# Mutating a minibinder against a Streptomyces DUF4365 domain-containing protein

Target sequence: MMEQLQEGYVSSVAASAGCSAEVIGKDTFGVDVQFIRPAATHLGQEGLLFAQLKCTTQVVPDRSTKSFQYRFSKREYFEGLAASRSYPKKILIVMTVPYEQLGWTEVVNGGLLVKRECYWAHLEGQTSKLVKPVIDVPTENIFDANALIKIMERQDRGELLDG

Starting binder: NEAIIRALLRLREVVRRAIGAVQKMINRVEQIIDRDPGDRRAKRILELLEDIQEMLIEAFQEANKLLPSQ

In silico complex, binder last:
């Protein structure tokens, strides 16, 4: 059920960024979502970005800190994200979710609040010897429409995604 | 030449759809291997699918480059 909440979040963010999000799988070691940026003109470039989606109720990030830790339940998730690839890049998207299911959404004045946020990380080149790897997710890496636009633009230019 | 441009646009579209479909197959085979790590046939299929995916991604990128403007 948390995965469904996150799919709604990332689909909404993708729409705001002018992209589509195609859900490819759930709870897989591979790619959970493919983001597609359409060409701006009929001759323009299209873009692709892969993502692995994860949810947690165990972390409430303190925005005064630089990062929070996420532990993978299986090493294979980490390995797929850490593996070298030239294109498309594959990012991790972690959603922090309230423990109480009724609190996952709230209708507020003028909108629907989906709690709490997704954060993103690009793990390519990282290593770990742990059976259940732990990584740092920067608290500044909020996954919103501007983040998705910037990630895909940086990929198109061959730049580091965290920049 | 408009005929070549239309062919490139169609190729990119078909290849993009194939990338998605192949990724779904990769995900399913990876689940099979997770449940049975000794399944040699599944591992061979995964290698083939990953090779196909690499070729499709290269075709997608080449089609993007061959279109005449950005």
């Amino acid at each position: 059920m948390m995965e469904q909440l996150q799919e709604g979040y990332v689909s909404s963010v993708a729409a705001s960024a002018g992209c589509s999000a195609e859900v490819i799988g759930k709870d897989t070691f591979g790619v959970d979502v493919q983001f597609i940026r359409p060409a701006a003109t009929h001759l323009g470039q299209e873009g692709l970005l892969f993502a692995q989606l994860k949810c947690t109720t165990q972390v409430v990030p303190d925005r005064s800190t630089k990062s929070f830790q996420y532990r993978f339940s299986k090493r294979e998730y980490f390995e797929g994200l850490a593996a070298s690839r030239s294109y498309p890049k594959k990012i991790l998207i972690v959603m922090t979710v309230p423990y109480e299911q009724l609190g996952w959404t709230e209708v507020v004045n003028g909108g629907l609040l989906v709690k709490r946020e997704c954060y993103w990380a690009h793990l390519e080149g990282q290593t770990s010897k742990l059976v259940k790897p732990v990584i740092d997710v920067p608290t500044e890496n909020i996954f919103d429409a501007n983040a998705l636009i910037k990630i895909m633009e940086r990929q198109d230019r061959g730049e580091l995604l965290d920049g | 030449n408009e005929a070549i441009i239309r062919a490139l646009l169609r190729l990119r579209e078909v290849v993009r759809r194939a990338i998605g479909a192949v990724q779904k197959m990769i995900n399913r085979v990876e689940q099979i291997i997770d449940r049975d790590p000794g399944d040699r046939r599944a591992k061979r299929i995964l290698e083939l699918l990953e090779d196909i995916q690499e070729m499709l991604i290269e075709a997608f990128q080449e089609a993007n480059k061959l279109l005449p403007s950005q």

Every structure and outcome here is computed by a prediction model, not measured.

## Tyrosine for Leu9, methionine for Ile19

On the binder's first helix, Leu9 grazes the target's His42, and Ile19 rests against its Leu48 and Phe50. Tyrosine and methionine in their places should make binding much weaker. The model finds no convincing way to dock this variant, so neither mutation can be singled out.

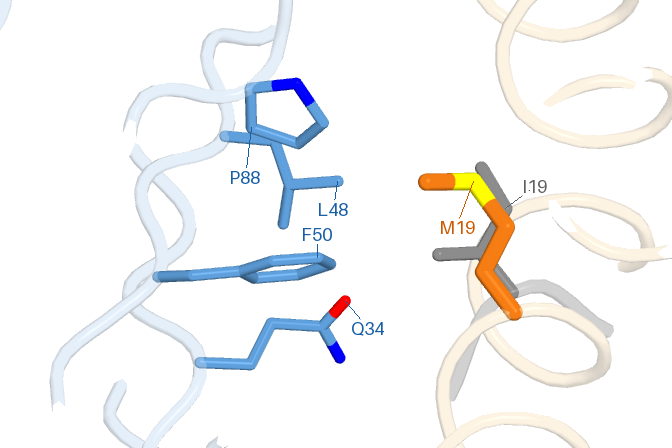
Methionine in place of Ile19 near the target's Leu48 and Phe50, with old side chain gray, new orange and target residues blue. Dashes in these pictures mark polar contacts in a single prediction; the discussion ignores those that don't recur across predictions.

## Methionine for Gln61, serine for Asn64

On the second helix, Gln61 touches the target's Tyr87, while Asn64 meets its Gln45 and hydrogen-bonds to its Glu46 backbone. With methionine and serine here, the binder is predicted to be far weaker than the parent sequence. Its placement is uncertain, but serine may be too short for that bond.

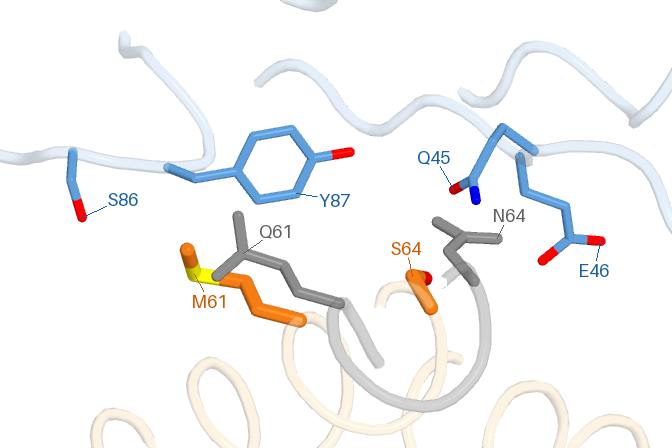
Met61 and Ser64 with the target's Gln45, Glu46 and Tyr87.

## Leucine for Arg16, tryptophan for Phe60

Binder Arg16 lies against the target's Ile36 and Leu48 and forms a salt bridge with its Glu46. Binder Phe60 sits among the target's Glu46, Leu48 and Tyr87. Leucine and tryptophan in their places are a predicted step backward. No reliable complex emerges, though leucine cannot supply the charge and tryptophan may crowd the site.

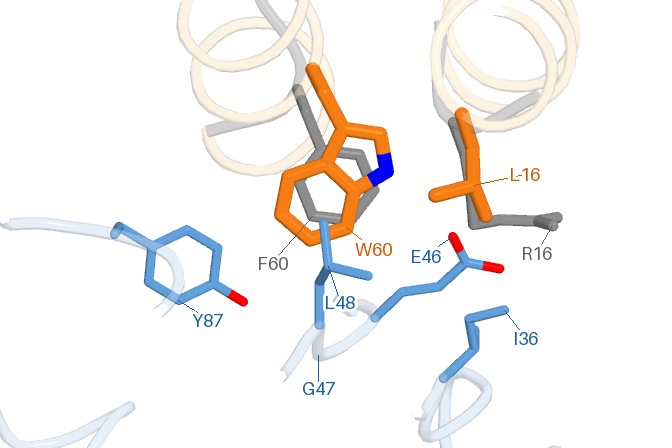
Leu16 and Trp60 by the target's Ile36, Glu46, Leu48 and Tyr87.

## Histidine for Leu9, glutamate for Ser69

Binder Leu9 only brushes the target's His42, and Ser69, near the binder's end, has no lasting contact. Histidine and glutamate here seem to help predicted binding. His9 settles against the target's His42 and Glu69 reaches its Gly44, so either may help hold that loop. This variant becomes the parent sequence.

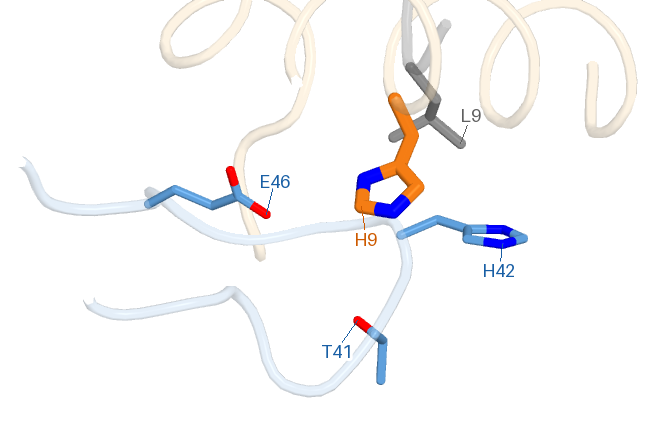
His9 beside the target's Thr41, His42 and Glu46.

## Glutamine for Asn64, alanine for Glu69

Binder Asn64 engages the target's Gln45 and Glu46, and Glu69 touches its Gly44. Glutamine and alanine in their places should weaken binding. Gln64 keeps the backbone bond and adds one to the target's Gln45, but Ala69 loses touch and binder Ile19 leaves the target's Leu48. An extra hydrogen bond need not outweigh lost packing.

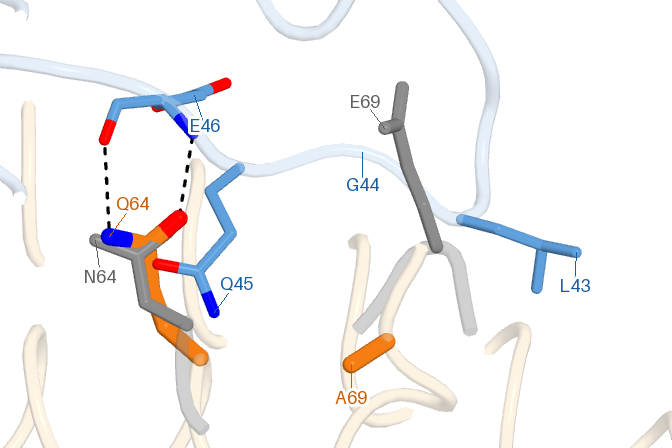
Gln64 and Ala69 along the target's Leu43 to Glu46.

## Leucine for Phe60, methionine for Leu67

Binder Phe60 contacts the target's Glu46, Leu48 and Tyr87. Binder Leu67 leans on the target's Leu43 and shares a backbone hydrogen bond with its Gly44. The variant with leucine and methionine is computed to be far weaker. It lacks a trustworthy pose; possibly leucine cannot fill the ring's space.

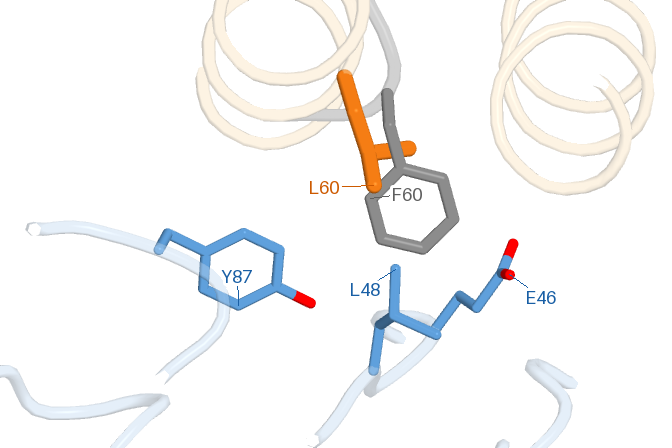
Leu60 with the target's Glu46, Leu48 and Tyr87.

## Threonine for Arg12, isoleucine for Pro68

Binder Arg12 forms a salt bridge with the target's Glu46 and hydrogen-bonds to its Gly44 backbone, while Pro68 skims its Leu43 and Gly44. Threonine and isoleucine here give a predicted regression. Ile68 gains contact with the target's Gln45, but short, neutral Thr12 makes neither of arginine's bonds, the likelier cause.

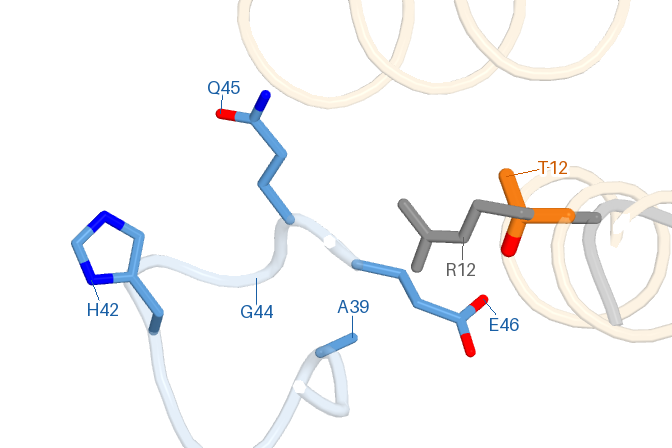
Thr12 near the target's Gly44, Gln45 and Glu46.

## Valine for Ile19, glutamate for Gln23

Binder Ile19 touches the target's Leu48, and Gln23 nestles among its Ile24, Val31 and Phe50. Valine and glutamate in their places appear to hurt modelled binding badly. The docking is unresolved, but a smaller side chain and a new charge could both suit this greasy patch poorly.

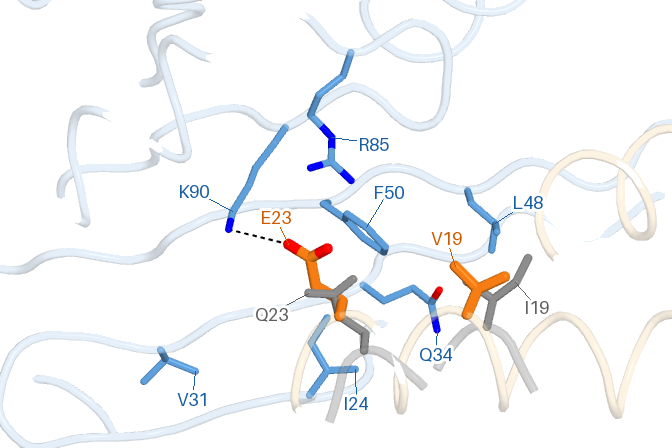
Val19 and Glu23 by the target's Ile24, Val31, Leu48 and Phe50.

## Phenylalanine for Asp34, glutamine for Pro68

Binder Asp34 touches the target's Phe29 and pairs with its Lys74, but also sits near its like-charged Glu76. Binder Pro68 makes only glancing contact. Phenylalanine and glutamine here should make binding much tighter.

Phe34 lies against all three of those target residues, Gln68 hydrogen-bonds to the target's Gln45, and binder His9 gains a bond to the target's His42 backbone. Removing the repulsion and adding a broad ring may more than repay the lost salt bridge, though the mutations are not tested separately. Both join the parent sequence.

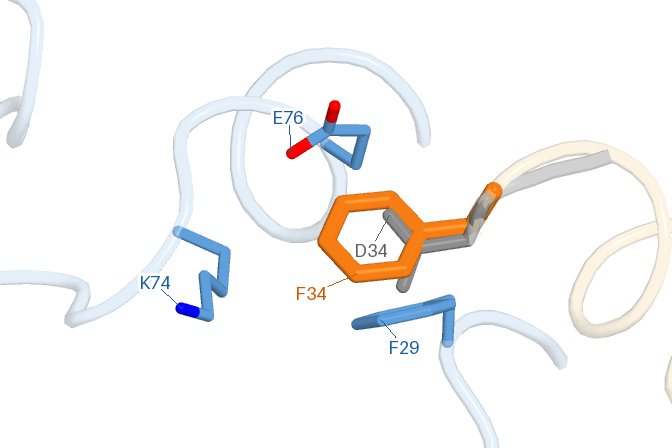
Phe34 with the target's Phe29, Lys74 and Glu76.

## Tyrosine for Arg12, glycine for Leu67

Binder Arg12 bonds to the target's Gly44 and Glu46, and Leu67 covers its Leu43. With tyrosine and glycine, the binder is expected to be far weaker. Tyr12 touches the target's Glu46 without either bond, Gly67 offers no side chain, and binder His9 lets go of the target's His42. The grip on this loop apparently loosens throughout.

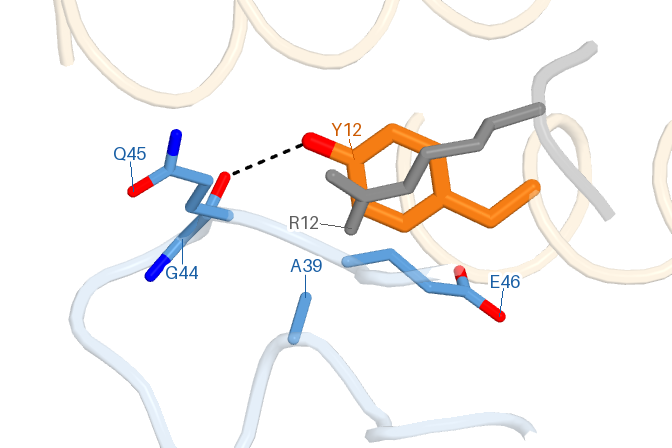
Tyr12 near the target's Gly44 and Glu46.

## Methionine for Arg12, alanine for Lys24

Binder Arg12 pairs with the target's Glu46, and binder Lys24 rests on the target's Ile24. Methionine and alanine in their places bring a large predicted setback. Met12 reaches the target's Glu46 but has no charge, Ala24 hardly reaches its partner, and binder Ile5 slips off the target's His42 and Leu43. Length alone seems insufficient at position 12.

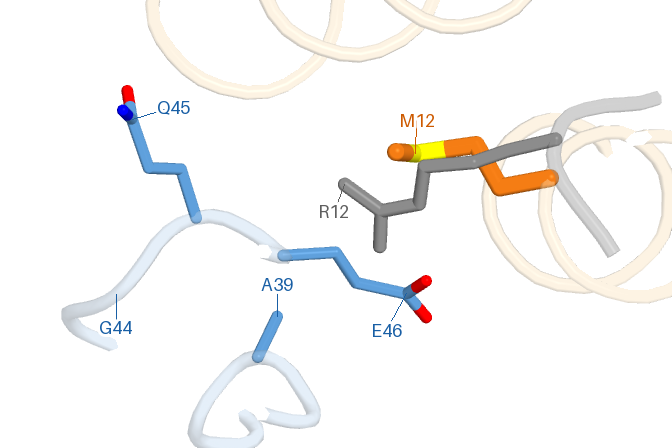
Met12 by the target's Gly44, Gln45 and Glu46.

## Lysine for Arg12, phenylalanine for Lys24

This variant puts lysine in place of binder Arg12, which bonds to the target's Gly44 and Glu46, and phenylalanine in place of Lys24, which touches the target's Ile24. Predicted binding suffers greatly. Phe24 keeps its contact, but Lys12 forms neither bond despite its charge. Arginine's forked guanidinium group may be needed to reach both partners.

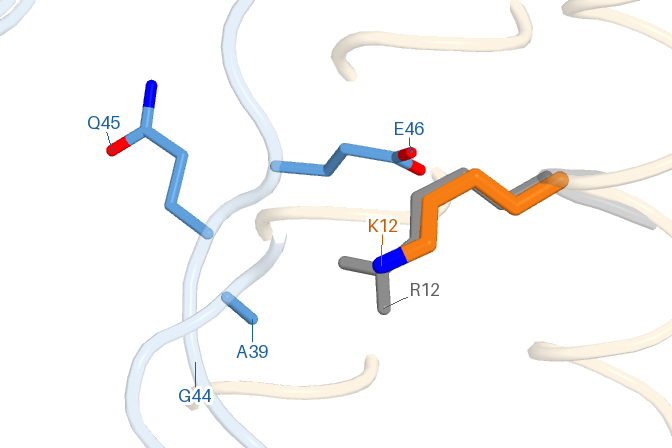
Lys12 with the target's Gly44 and Glu46.

## Asparagine for Arg12, leucine for Gln53

Binder Arg12 links the target's Gly44 and Glu46, while Gln53 grazes its Phe50. Asparagine and leucine here should weaken binding sharply. Asn12 scarcely reaches the target's Glu46, Leu53 finds no partner, and binder His9 loses the target's His42. Every replacement of Arg12 drops the same bonds, which points to their importance, although each comes with another mutation.

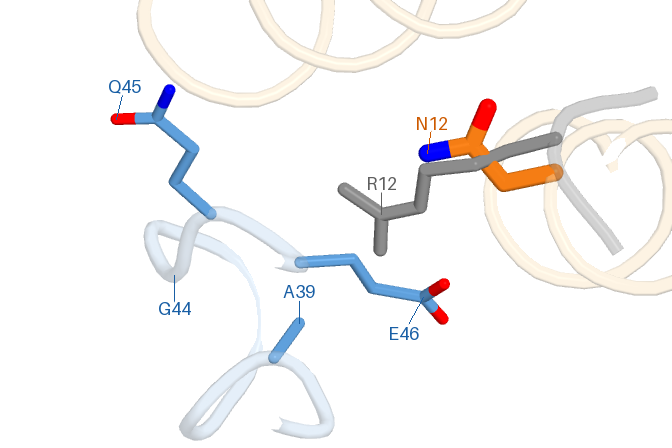
Asn12 near the target's Gly44, Gln45 and Glu46.

## Leucine for His9, glutamate for Gln23

Binder His9 hydrogen-bonds to the target's His42 backbone, and Gln23 contacts its Ile24, Val31 and Phe50. The binder with leucine and glutamate is predicted to be far weaker. Leu9 loses the bond, and Glu23 keeps only the target's Ile24. As with the earlier Glu23 variant, a charge may be unwelcome among these hydrophobic residues.

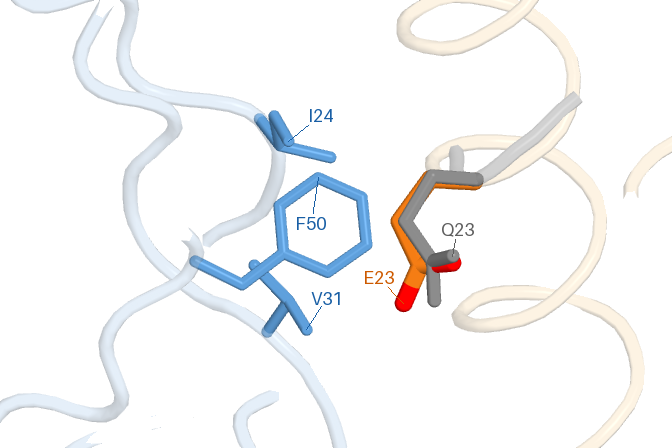
Glu23 with the target's Ile24, Val31 and Phe50.

## Tryptophan for Lys24 and Leu67

Binder Lys24 and Leu67 touch the target's Ile24 and Leu43, respectively. Tryptophan in place of each is a steep predicted decline. Both rings keep those partners, while binder Gln70 loses the target's Leu43. The contacts do little to explain so large a drop.

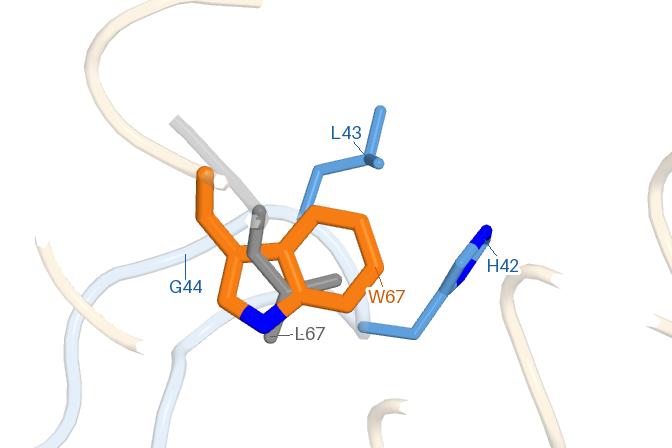
Trp67 beside the target's His42, Leu43 and Gly44.

## Phenylalanine for Gly20, alanine for Ile57

Binder Gly20 is just within reach of the target's Ile24 and Gln34, and Ile57 lies against its Tyr87 and Pro88. Phenylalanine and alanine here look helpful to predicted binding.

Phe20 spreads across the target's Glu22, Val23, Ile24 and Gln34. Ala57 keeps only the target's Tyr87, and binder Gln68 loses its hold on the target's Gln45. Filling the gap over glycine plausibly outweighs these losses. Both mutations enter the parent sequence.

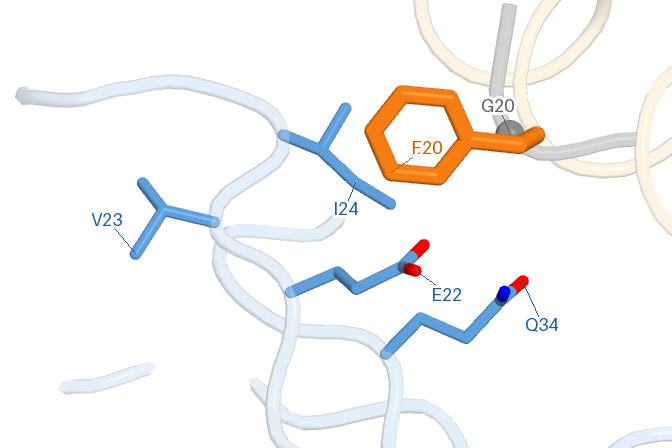
Phe20 with the target's Glu22, Val23, Ile24 and Gln34.

## Threonine for Val14, lysine for Glu30

Binder Val14 has no steady target contact, and Glu30 skims the target's Phe29 and Gly30. Threonine and lysine in their places should make binding much weaker. The model cannot place the binder with confidence, and the old contacts do not explain why.

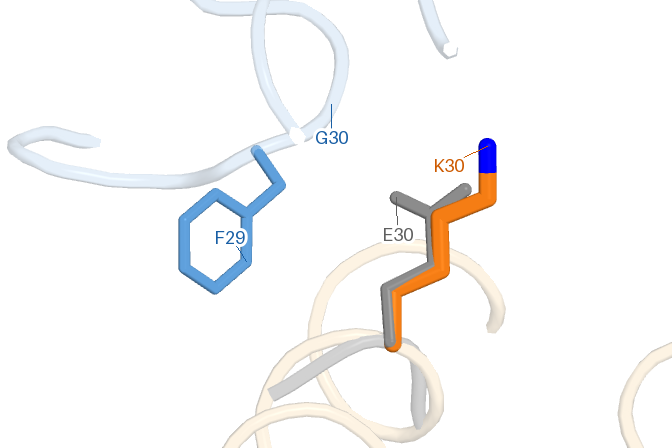
Lys30, laid onto the earlier design's pose, near the target's Phe29 and Gly30.

## Glutamate for Gln53, isoleucine for Leu67

Binder Gln53 brushes the target's Phe50, and Leu67 rests on its Leu43. With glutamate and isoleucine, computed binding is far weaker. Glu53 gains a salt bridge to the target's Arg85, but Ile67 loses contact, and binder Ile5 and His9 lose interactions with the same loop. The new bridge apparently cannot compensate.

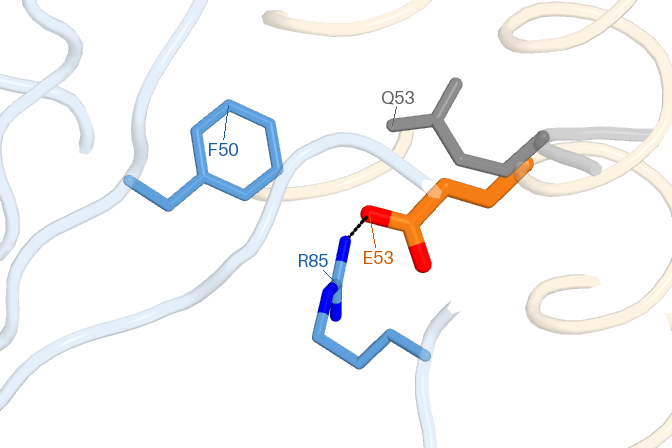
Glu53 with the target's Phe50 and Arg85.

## Lysine for Glu13 and Glu30

Binder Glu13 has no regular partner on the target, and Glu30 lightly touches its Phe29 and Gly30. Lysine in place of each leaves predicted binding about the same, and the parent sequence stays. Neither lysine makes steady contact. Since Lys30 is tolerated here, suspicion for the earlier drop shifts to Thr14, which may disturb the binder's own fold.

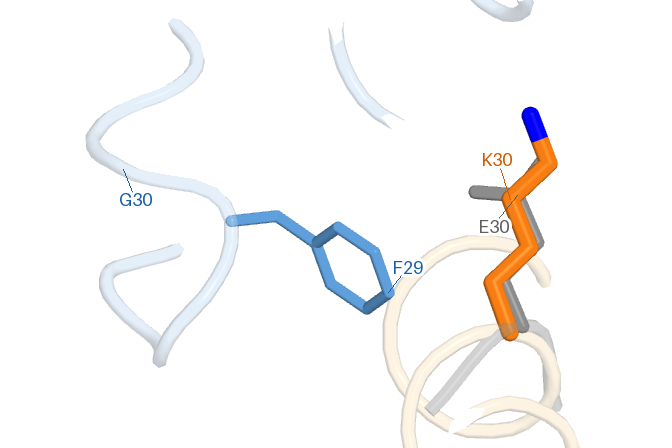
Lys30 by the target's Phe29 and Gly30.

## What this target wants

The best design carries His9, Phe20, Phe34, Ala57, Gln68 and Glu69. It has a confidently modelled interface and is predicted to bind far better than the start.

Final binder: NEAIIRALHRLREVVRRAIFAVQKMINRVEQIIFRDPGDRRAKRILELLEDIQEMLAEAFQEANKLLQEQ

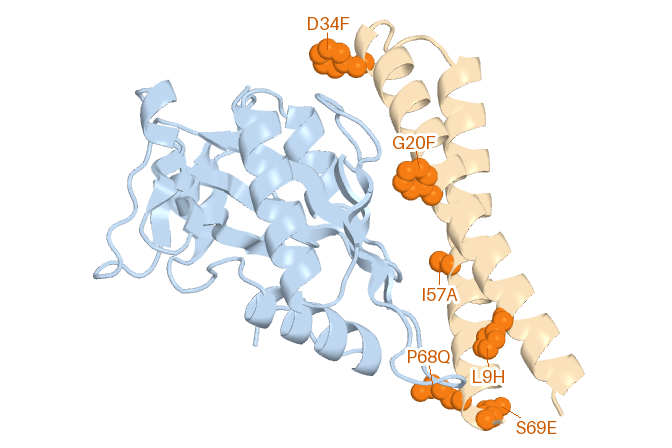
The final complex, with the target pale blue, the binder pale orange and side chains that differ from the start as orange spheres.

Mutations always come in pairs, so individual preferences are inferred. The predictions favor a firm hold on the target's His42 to Glu46 loop. Binder Arg12 and Arg16 supply positive charge for its Glu46, His9 and Asn64 hydrogen-bond to its backbone, and Ile5 and Leu67 cover its Leu43.

Over the target's strands, they favor hydrophobic Ile19 and Phe60 against Leu48, neutral Gln23 beside Val31 and Phe50, and an aromatic ring at binder position 20. Another ring at binder position 34 suits the target's Phe29, Lys74 and Glu76.

They argue against replacing binder Arg12, even with lysine, putting glutamate at position 23, or swapping Phe60 or Leu67 for other hydrophobic shapes. New polar contacts seem not to pay when existing packing is lost.